Nanobody design against a bacterial rhodanese-like domain

A cysteine sits in a loop just beyond an acidic helix on the target, a bacterial rhodanese-like domain-containing protein. Nearby, another helix carries arginine and lysine side chains. The binder is a 122-residue nanobody. Structures and changes in binding all come from computer prediction, and nothing here is measured in the lab.

Target sequence: MQTLTAEQLRRVIEGPQRVPVINVLDQDSYEQKHIPESVSVPLSEPNFVDQVDEQVSNCTDPVVVYCASSSCDASERAAEKLERAGFTGVRDFEAGVEGWAEAGYRLEGEGESRPN

Starting nanobody: QVQLVESGGGSVQAGGSLRLSCAASGSDFSIFFLGWYRQAPGKQRELVAAINTLGRPSYADFVKGRFTISRDNAKNTVYLQMNSLKPEDTAVYYCKALDVSYTTSDENDYYWGQGTQVTVSS

Folding the sequences together gives this model.
Amino acid sequence: MQTLTAEQLRRVIEGPQRVPVINVLDQDSYEQKHIPESVSVPLSEPNFVDQVDEQVSNCTDPVVVYCASSSCDASERAAEKLERAGFTGVRDFEAGVEGWAEAGYRLEGEGESRPN
Amino acid sequence: QVQLVESGGGSVQAGGSLRLSCAASGSDFSIFFLGWYRQAPGKQRELVAAINTLGRPSYADFVKGRFTISRDNAKNTVYLQMNSLKPEDTAVYYCKALDVSYTTSDENDYYWGQGTQVTVSS
Repeated sequence: MQTLTAEQLRRVIEGPQRVPVINVLDQDSYEQKHIPESVSVPLSEPNFVDQVDEQVSNCTDPVVVYCASSSCDASERAAEKLERAGFTGVRDFEAGVEGWAEAGYRLEGEGESRPN
Repeated sequence: QVQLVESGGGSVQAGGSLRLSCAASGSDFSIFFLGWYRQAPGKQRELVAAINTLGRPSYADFVKGRFTISRDNAKNTVYLQMNSLKPEDTAVYYCKALDVSYTTSDENDYYWGQGTQVTVSS
């Protein structure tokens, strides 16, 4: 299992290569707040692996998974499921939504709208 | 219980072709994310190709267009067509099936076949 820091993830998102960044929480949690450029694929979905495969060109491509915080194990479990399916480029952003915010980076979602 | 049986292995000269088959019994094949893996002597088992439940394939870089994975859900079978074989492709080839219908990750959601030998002579 490979992991990455918030700064490494920011460089991935801002970099030239498109790397899917997958929020594995339920859809409602994603809608409230999520890392910019990330997509919602809940681990609880029965077709989770297929949905992640649709986000990549090849299951050997890089992909990042994350959940709420360092105390959330859903992203580790998601990464393990993907690795068992044959994905070879999976990295787990263990710090999650909270770690992203603690590093000073912007979140998106219904709970993160800036006032006008 | 799901049982996977590989077939189609054998010996072939470099540049030759083989078609591997993996048949499943005991469950609806359409719910599986499927893969072919290989293990050469003294090496770790590595992914060769995978195919999702909708038929979308993925390939390891070393395949370089030489192999094609496909599935036939009506026959509960996944195939690996191997063309332009090289001595480096010599390995035991394994079929793997991951049941994507489970909502929890545990060791009961995937299965391995017993393997079929592929030997490529120069």

Residues are numbered sequentially along each chain, not by an antibody scheme. Mutations are always in the binder, and each mutant is built on and compared with the best design so far. The starting nanobody has no reliably predicted position on the target.

The first mutant is L54R in CDR2, where the leucine has no defined contacts. The modelled interaction is essentially unchanged, and the mutation is not kept. The arginine forms a salt bridge with target E54, but this pairing alone appears to add little.

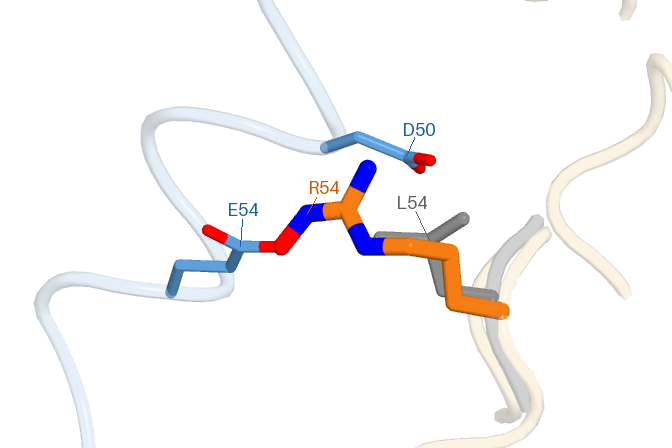
Binder L54R near target D50 and E54, with the old side chain gray, the new one orange and target residues blue. Here and below, any dashes link polar atoms that lie close in one sampled model; the text counts only contacts that most of the models share.

The next mutant combines A50G and R56S in CDR2, again at positions without assignable contacts. The modelled interaction gets weaker, and both are dropped. The nanobody still finds no dependable placement, so there are no contacts to explain the decline.

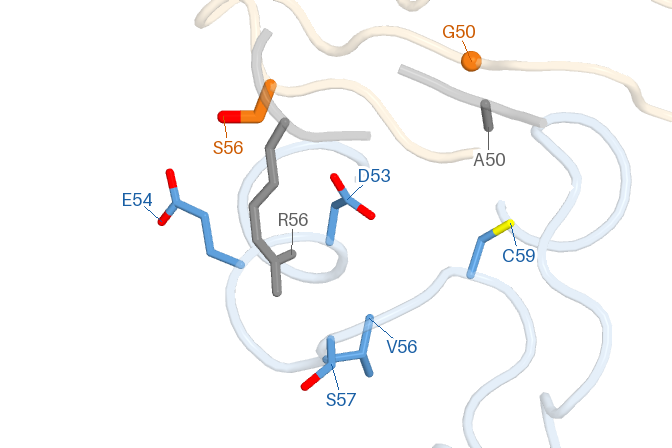
Binder R56S and A50G, with target D53, E54, V56, S57 and C59.

R56K in CDR2 is then paired with L98I in CDR3; neither original residue has known partners. The modelled interaction gets much stronger, and this becomes the best design so far. A clear pose emerges in which binder K56 forms a salt bridge with target D53 and hydrogen bonds to the backbone of target D53 and S57. Binder I98 rests against target R84 and A85. Lysine plausibly suits the acidic helix end, and isoleucine the nonpolar parts of its neighbours, but their contributions cannot be separated.

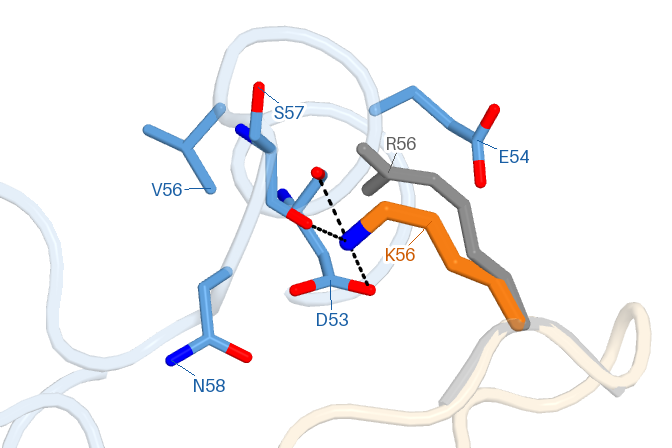
Binder R56K beside target D53, E54, V56, S57 and N58.

T53I replaces a CDR2 threonine that lies against target D50 and hydrogen bonds to it through both backbone and side chain. The mutation is predicted to be very harmful and is discarded. The pose becomes uncertain, probably because isoleucine keeps the branched shape but has no hydroxyl to offer the aspartate.

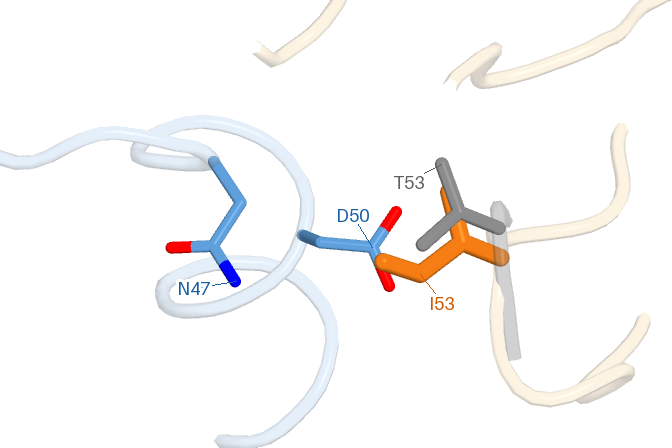
Binder T53I with target N47 and D50.

L54R returns, now in the design carrying K56 and I98, where the leucine only grazes target D50 and E54. This time it is predicted to be helpful, and it is carried forward. The arginine makes equally faint contact, while binder N52 settles against target D50. Positive charge near these acidic residues may help once the nanobody is positioned, although the direct contacts do not explain the gain.

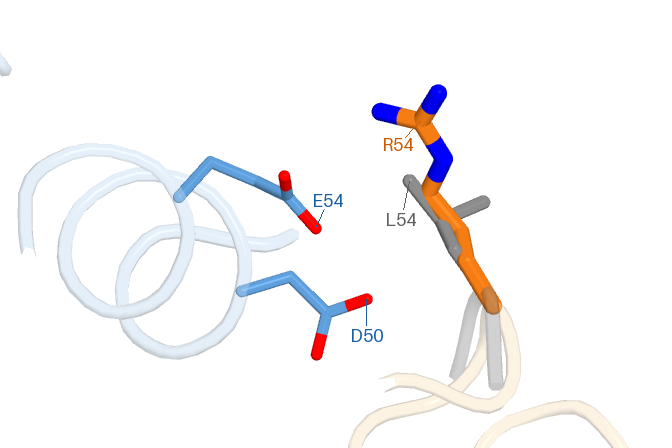
Binder L54R next to target D50 and E54.

Another mutant joins S58D with V100K. Binder S58 in CDR2 lies against target N58 and C59 and hydrogen bonds to the cysteine's backbone. Binder V100 in CDR3 touches target N47 and shares a backbone hydrogen bond with it. The modelled interaction gets much weaker, so neither mutation stays. No trustworthy pose remains. Aspartate may be a poor fit near target D53, or lysine may crowd the CDR3 contact; either could be responsible.

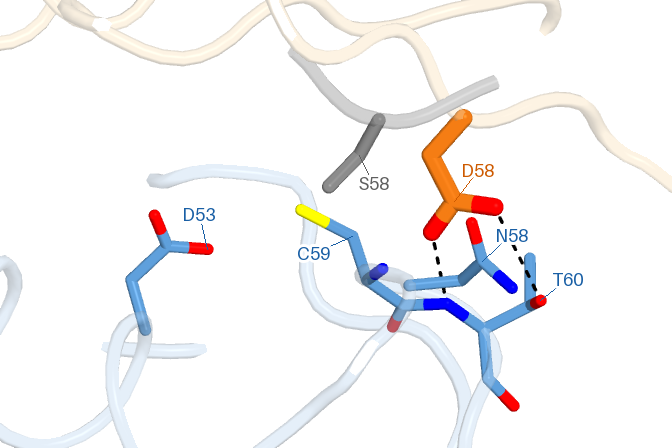
Binder S58D with target D53, N58, C59 and T60.

T53E revisits the threonine that hydrogen bonds to target D50. The prediction is that it does severe harm, and threonine stays. The nanobody loses its defined placement. Glutamate would bring negative charge up to an aspartate and, like isoleucine, lacks the hydroxyl that this position seems to need.

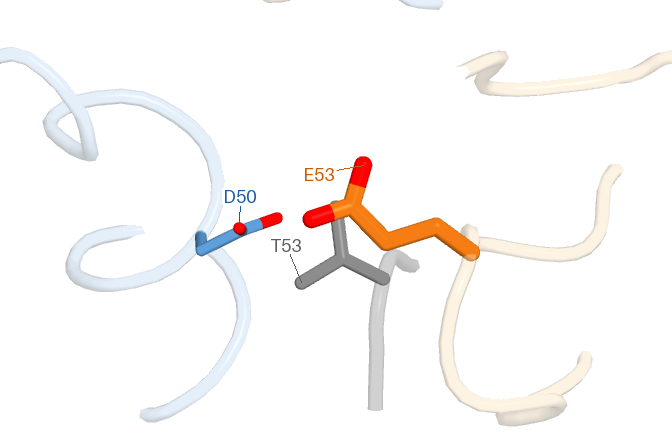
Binder T53E and target D50.

S58H changes only the serine nestled against target N58 and C59. The modelled interaction weakens sharply, and the mutant is set aside. With no reliable pose to inspect, a likely reading is that a histidine ring cannot reproduce the close fit and backbone hydrogen bond of a small serine.

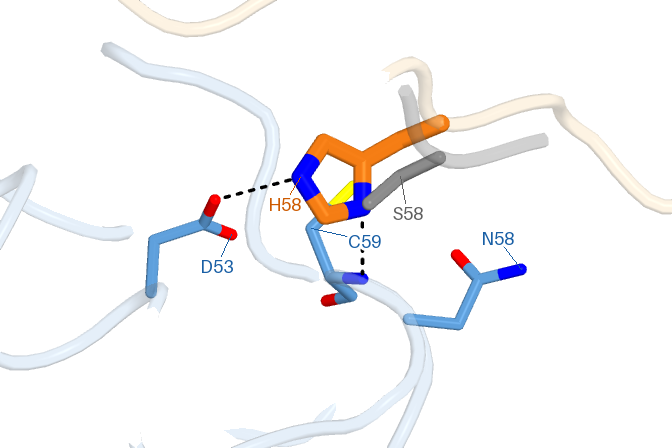
Binder S58H beside target D53, N58 and C59.

V100G and T104D come together in CDR3. The valine contacts target N47, whereas the threonine has no consistent partner. The pair is predicted to be very helpful, and both join the best design so far. Binder G100 now makes backbone hydrogen bonds with target F48 and V49, and binder D104 forms a salt bridge with target R77. Binder I98 and D99 gain contact with target K81 as binder Y102 gives up its backbone hydrogen bond there, and binder S101 bonds to the target N47 backbone. Glycine may let the loop approach more closely while aspartate complements the basic helix, but neither is tested alone.

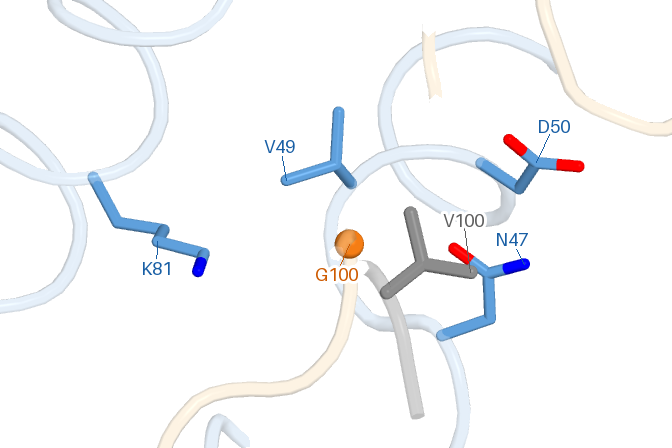
Binder V100G among target N47, V49, D50 and K81.

D99W alters a CDR3 aspartate whose backbone hydrogen bonds to target K81. The modelled interaction gets weaker, and the aspartate is retained. Tryptophan preserves that bond and adds no contact of its own. Binder S101 shifts its hydrogen bonding from target N47 to the P46 backbone. A slightly displaced loop, or the loss of negative charge near the basic helix, could account for the cost.

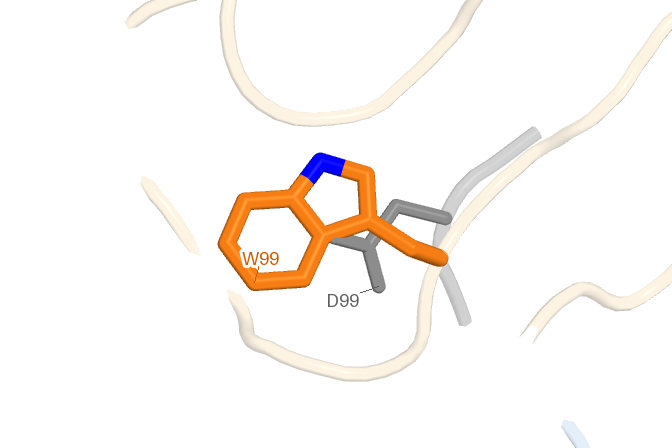
Binder D99W, with no target residue close enough to be drawn.

A50R puts a long side chain where the binder's alanine just brushes target C59. It is predicted to be strongly harmful and is not adopted. The arginine does form a salt bridge with target D53, contact target C59 and F87, and hydrogen bond to the target A85 backbone. Binder R54 also pairs with target E54, and binder S58 bonds to target N58. However, binder F33 in CDR1 leaves target A85 and F87 for D50, and binder N52 loses its packing on target D50. The new polar contacts apparently fail to make up for the displaced hydrophobic packing.

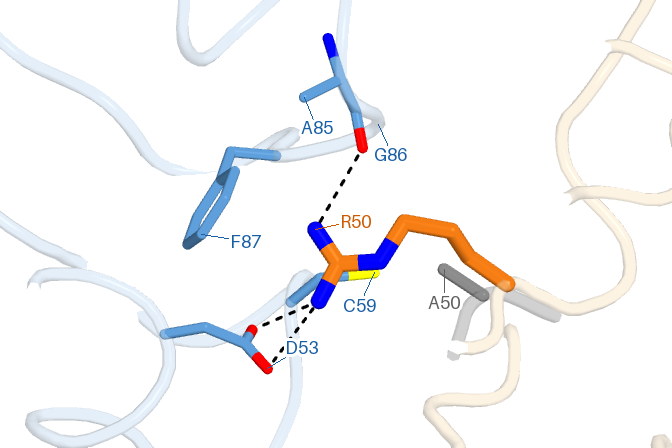
Binder A50R with target D53, C59, A85, G86 and F87.

G100A is next combined with Y102G. The glycine bonds to the backbone of target F48 and V49, and the tyrosine lies against target L43 and R77. Together they make the modelled interaction weaker, and both are dropped. Binder A100 keeps the backbone bonds, but binder G102 only skims target L43, E45 and F48, and binder S101 loses its bond to target N47. Removing the aromatic ring is a plausible cause, though the alanine may contribute.

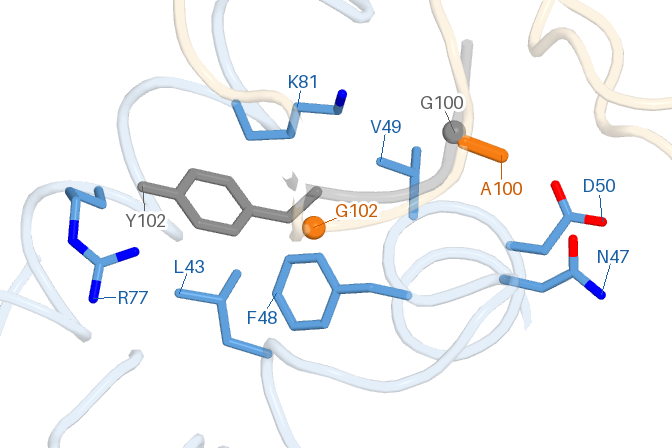
Binder G100A and Y102G with target L43, N47, F48, V49, D50, R77 and K81.

S58G with Y102D changes both the serine at target N58 and C59 and the tyrosine at target L43 and R77. A large loss of predicted binding follows, and the mutant is not kept. Its placement is uncertain. Glycine removes a hydroxyl and aspartate removes a broad packing surface, so two separate parts of the interface may suffer at once.

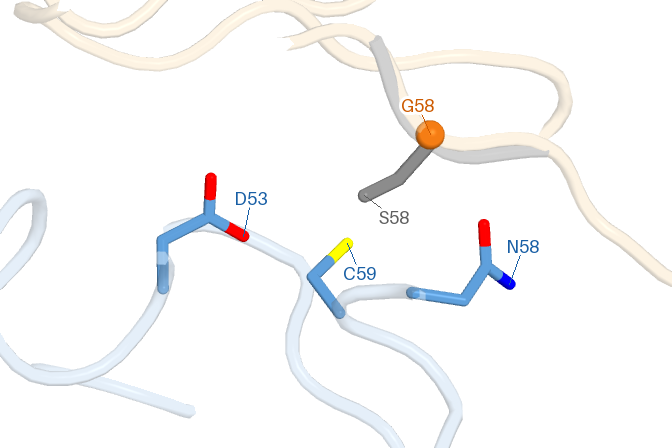
Binder S58G, overlaid on the earlier design's pose, with target D53, N58 and C59.

K56N replaces the lysine that lies along target D53, forms a salt bridge with it and hydrogen bonds to the backbone of target D53, V56 and S57. The modelled interaction becomes far weaker, so lysine stays. No convincing pose survives. Asparagine is shorter and neutral, and probably can neither reach those backbone oxygens nor balance the aspartate's charge.

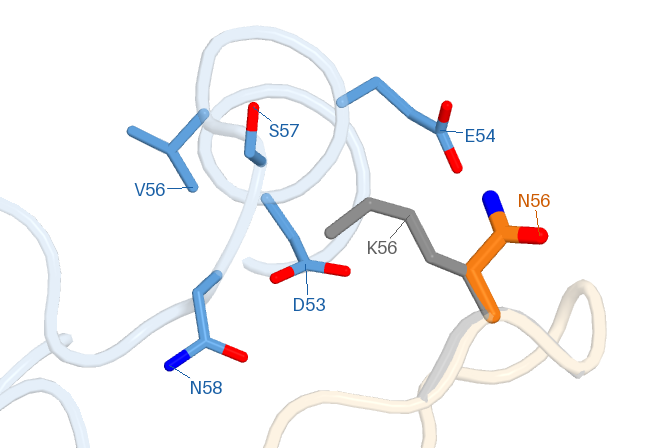
Binder K56N, overlaid on the earlier design's pose, with target D53, E54, V56, S57 and N58.

S58Y and G100A alter the serine against target N58 and C59 and the glycine bonded to target F48 and V49. The combination is predicted to be very harmful and is discarded. The pose is again unresolved. Since A100 kept its backbone bonds in an earlier mutant, suspicion falls mainly on the bulky tyrosine, though this mutant does not isolate it.

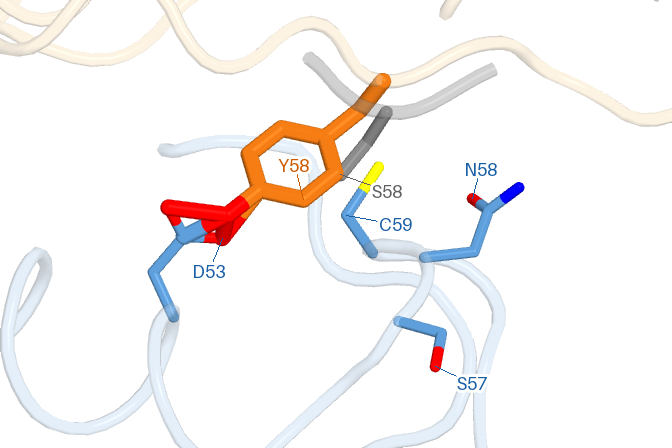
Binder S58Y near target D53, S57, N58 and C59.

K56R is paired with D104P, changing the lysine at target D53, V56 and S57 and the aspartate that pairs with target R77. The pair is predicted to be harmless but brings no clear gain, so it is not carried forward. Binder R56 keeps the salt bridge and the backbone bonds to target D53 and V56. Binder P104 has no lasting contact, while binder R54 gains a salt bridge with target E54. Arginine seems able to stand in for lysine here, and the bridge to target R77 may be dispensable, although gains and losses could cancel.

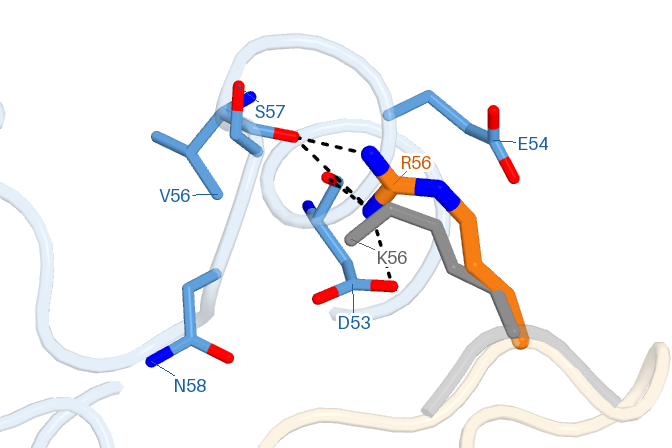
Binder K56R with target D53, E54, V56, S57 and N58.

The best design overall carries L54R, R56K, L98I, V100G and T104D. Its predicted interaction is far stronger than that of the start, and its modelled interface is well defined.

Final nanobody: QVQLVESGGGSVQAGGSLRLSCAASGSDFSIFFLGWYRQAPGKQRELVAAINTRGKPSYADFVKGRFTISRDNAKNTVYLQMNSLKPEDTAVYYCKAIDGSYTDSDENDYYWGQGTQVTVSS

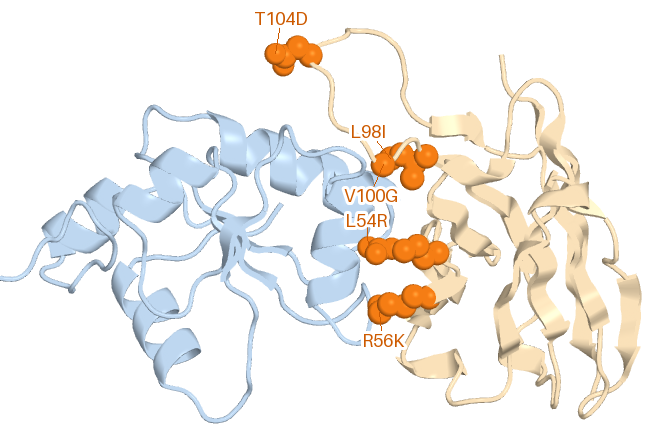
The whole final complex, with the target pale blue, the binder pale orange and side chains that differ from the start as orange spheres.

Against this target, the predictions favor a CDR2 that offers hydrogen bond donors and positive charge to the acidic helix and the loop after it. That means threonine at binder position 53 for target D50, a long basic side chain at 56 for target D53, and serine at 58 beside target N58 and C59. Arginine at binder position 54 is a helpful addition once the pose is established. Binder F33 covers target V49, A85 and F87, and a small residue at binder position 50 appears to leave it room.

In CDR3, the favored design has isoleucine at 98 against target K81, R84 and A85, glycine at 100 for backbone bonding, and tyrosine at 102 against target L43 and R77, although each was tested only alongside other changes. Binder D104 pairs with target R77, perhaps optionally, and the unmutated binder D109 pairs with target K81 and R84. The predictions argue against hydrophobic or acidic replacements for binder T53, a short neutral residue at 56, replacing S58, and bulky side chains at 50 or 99, even when they add contacts.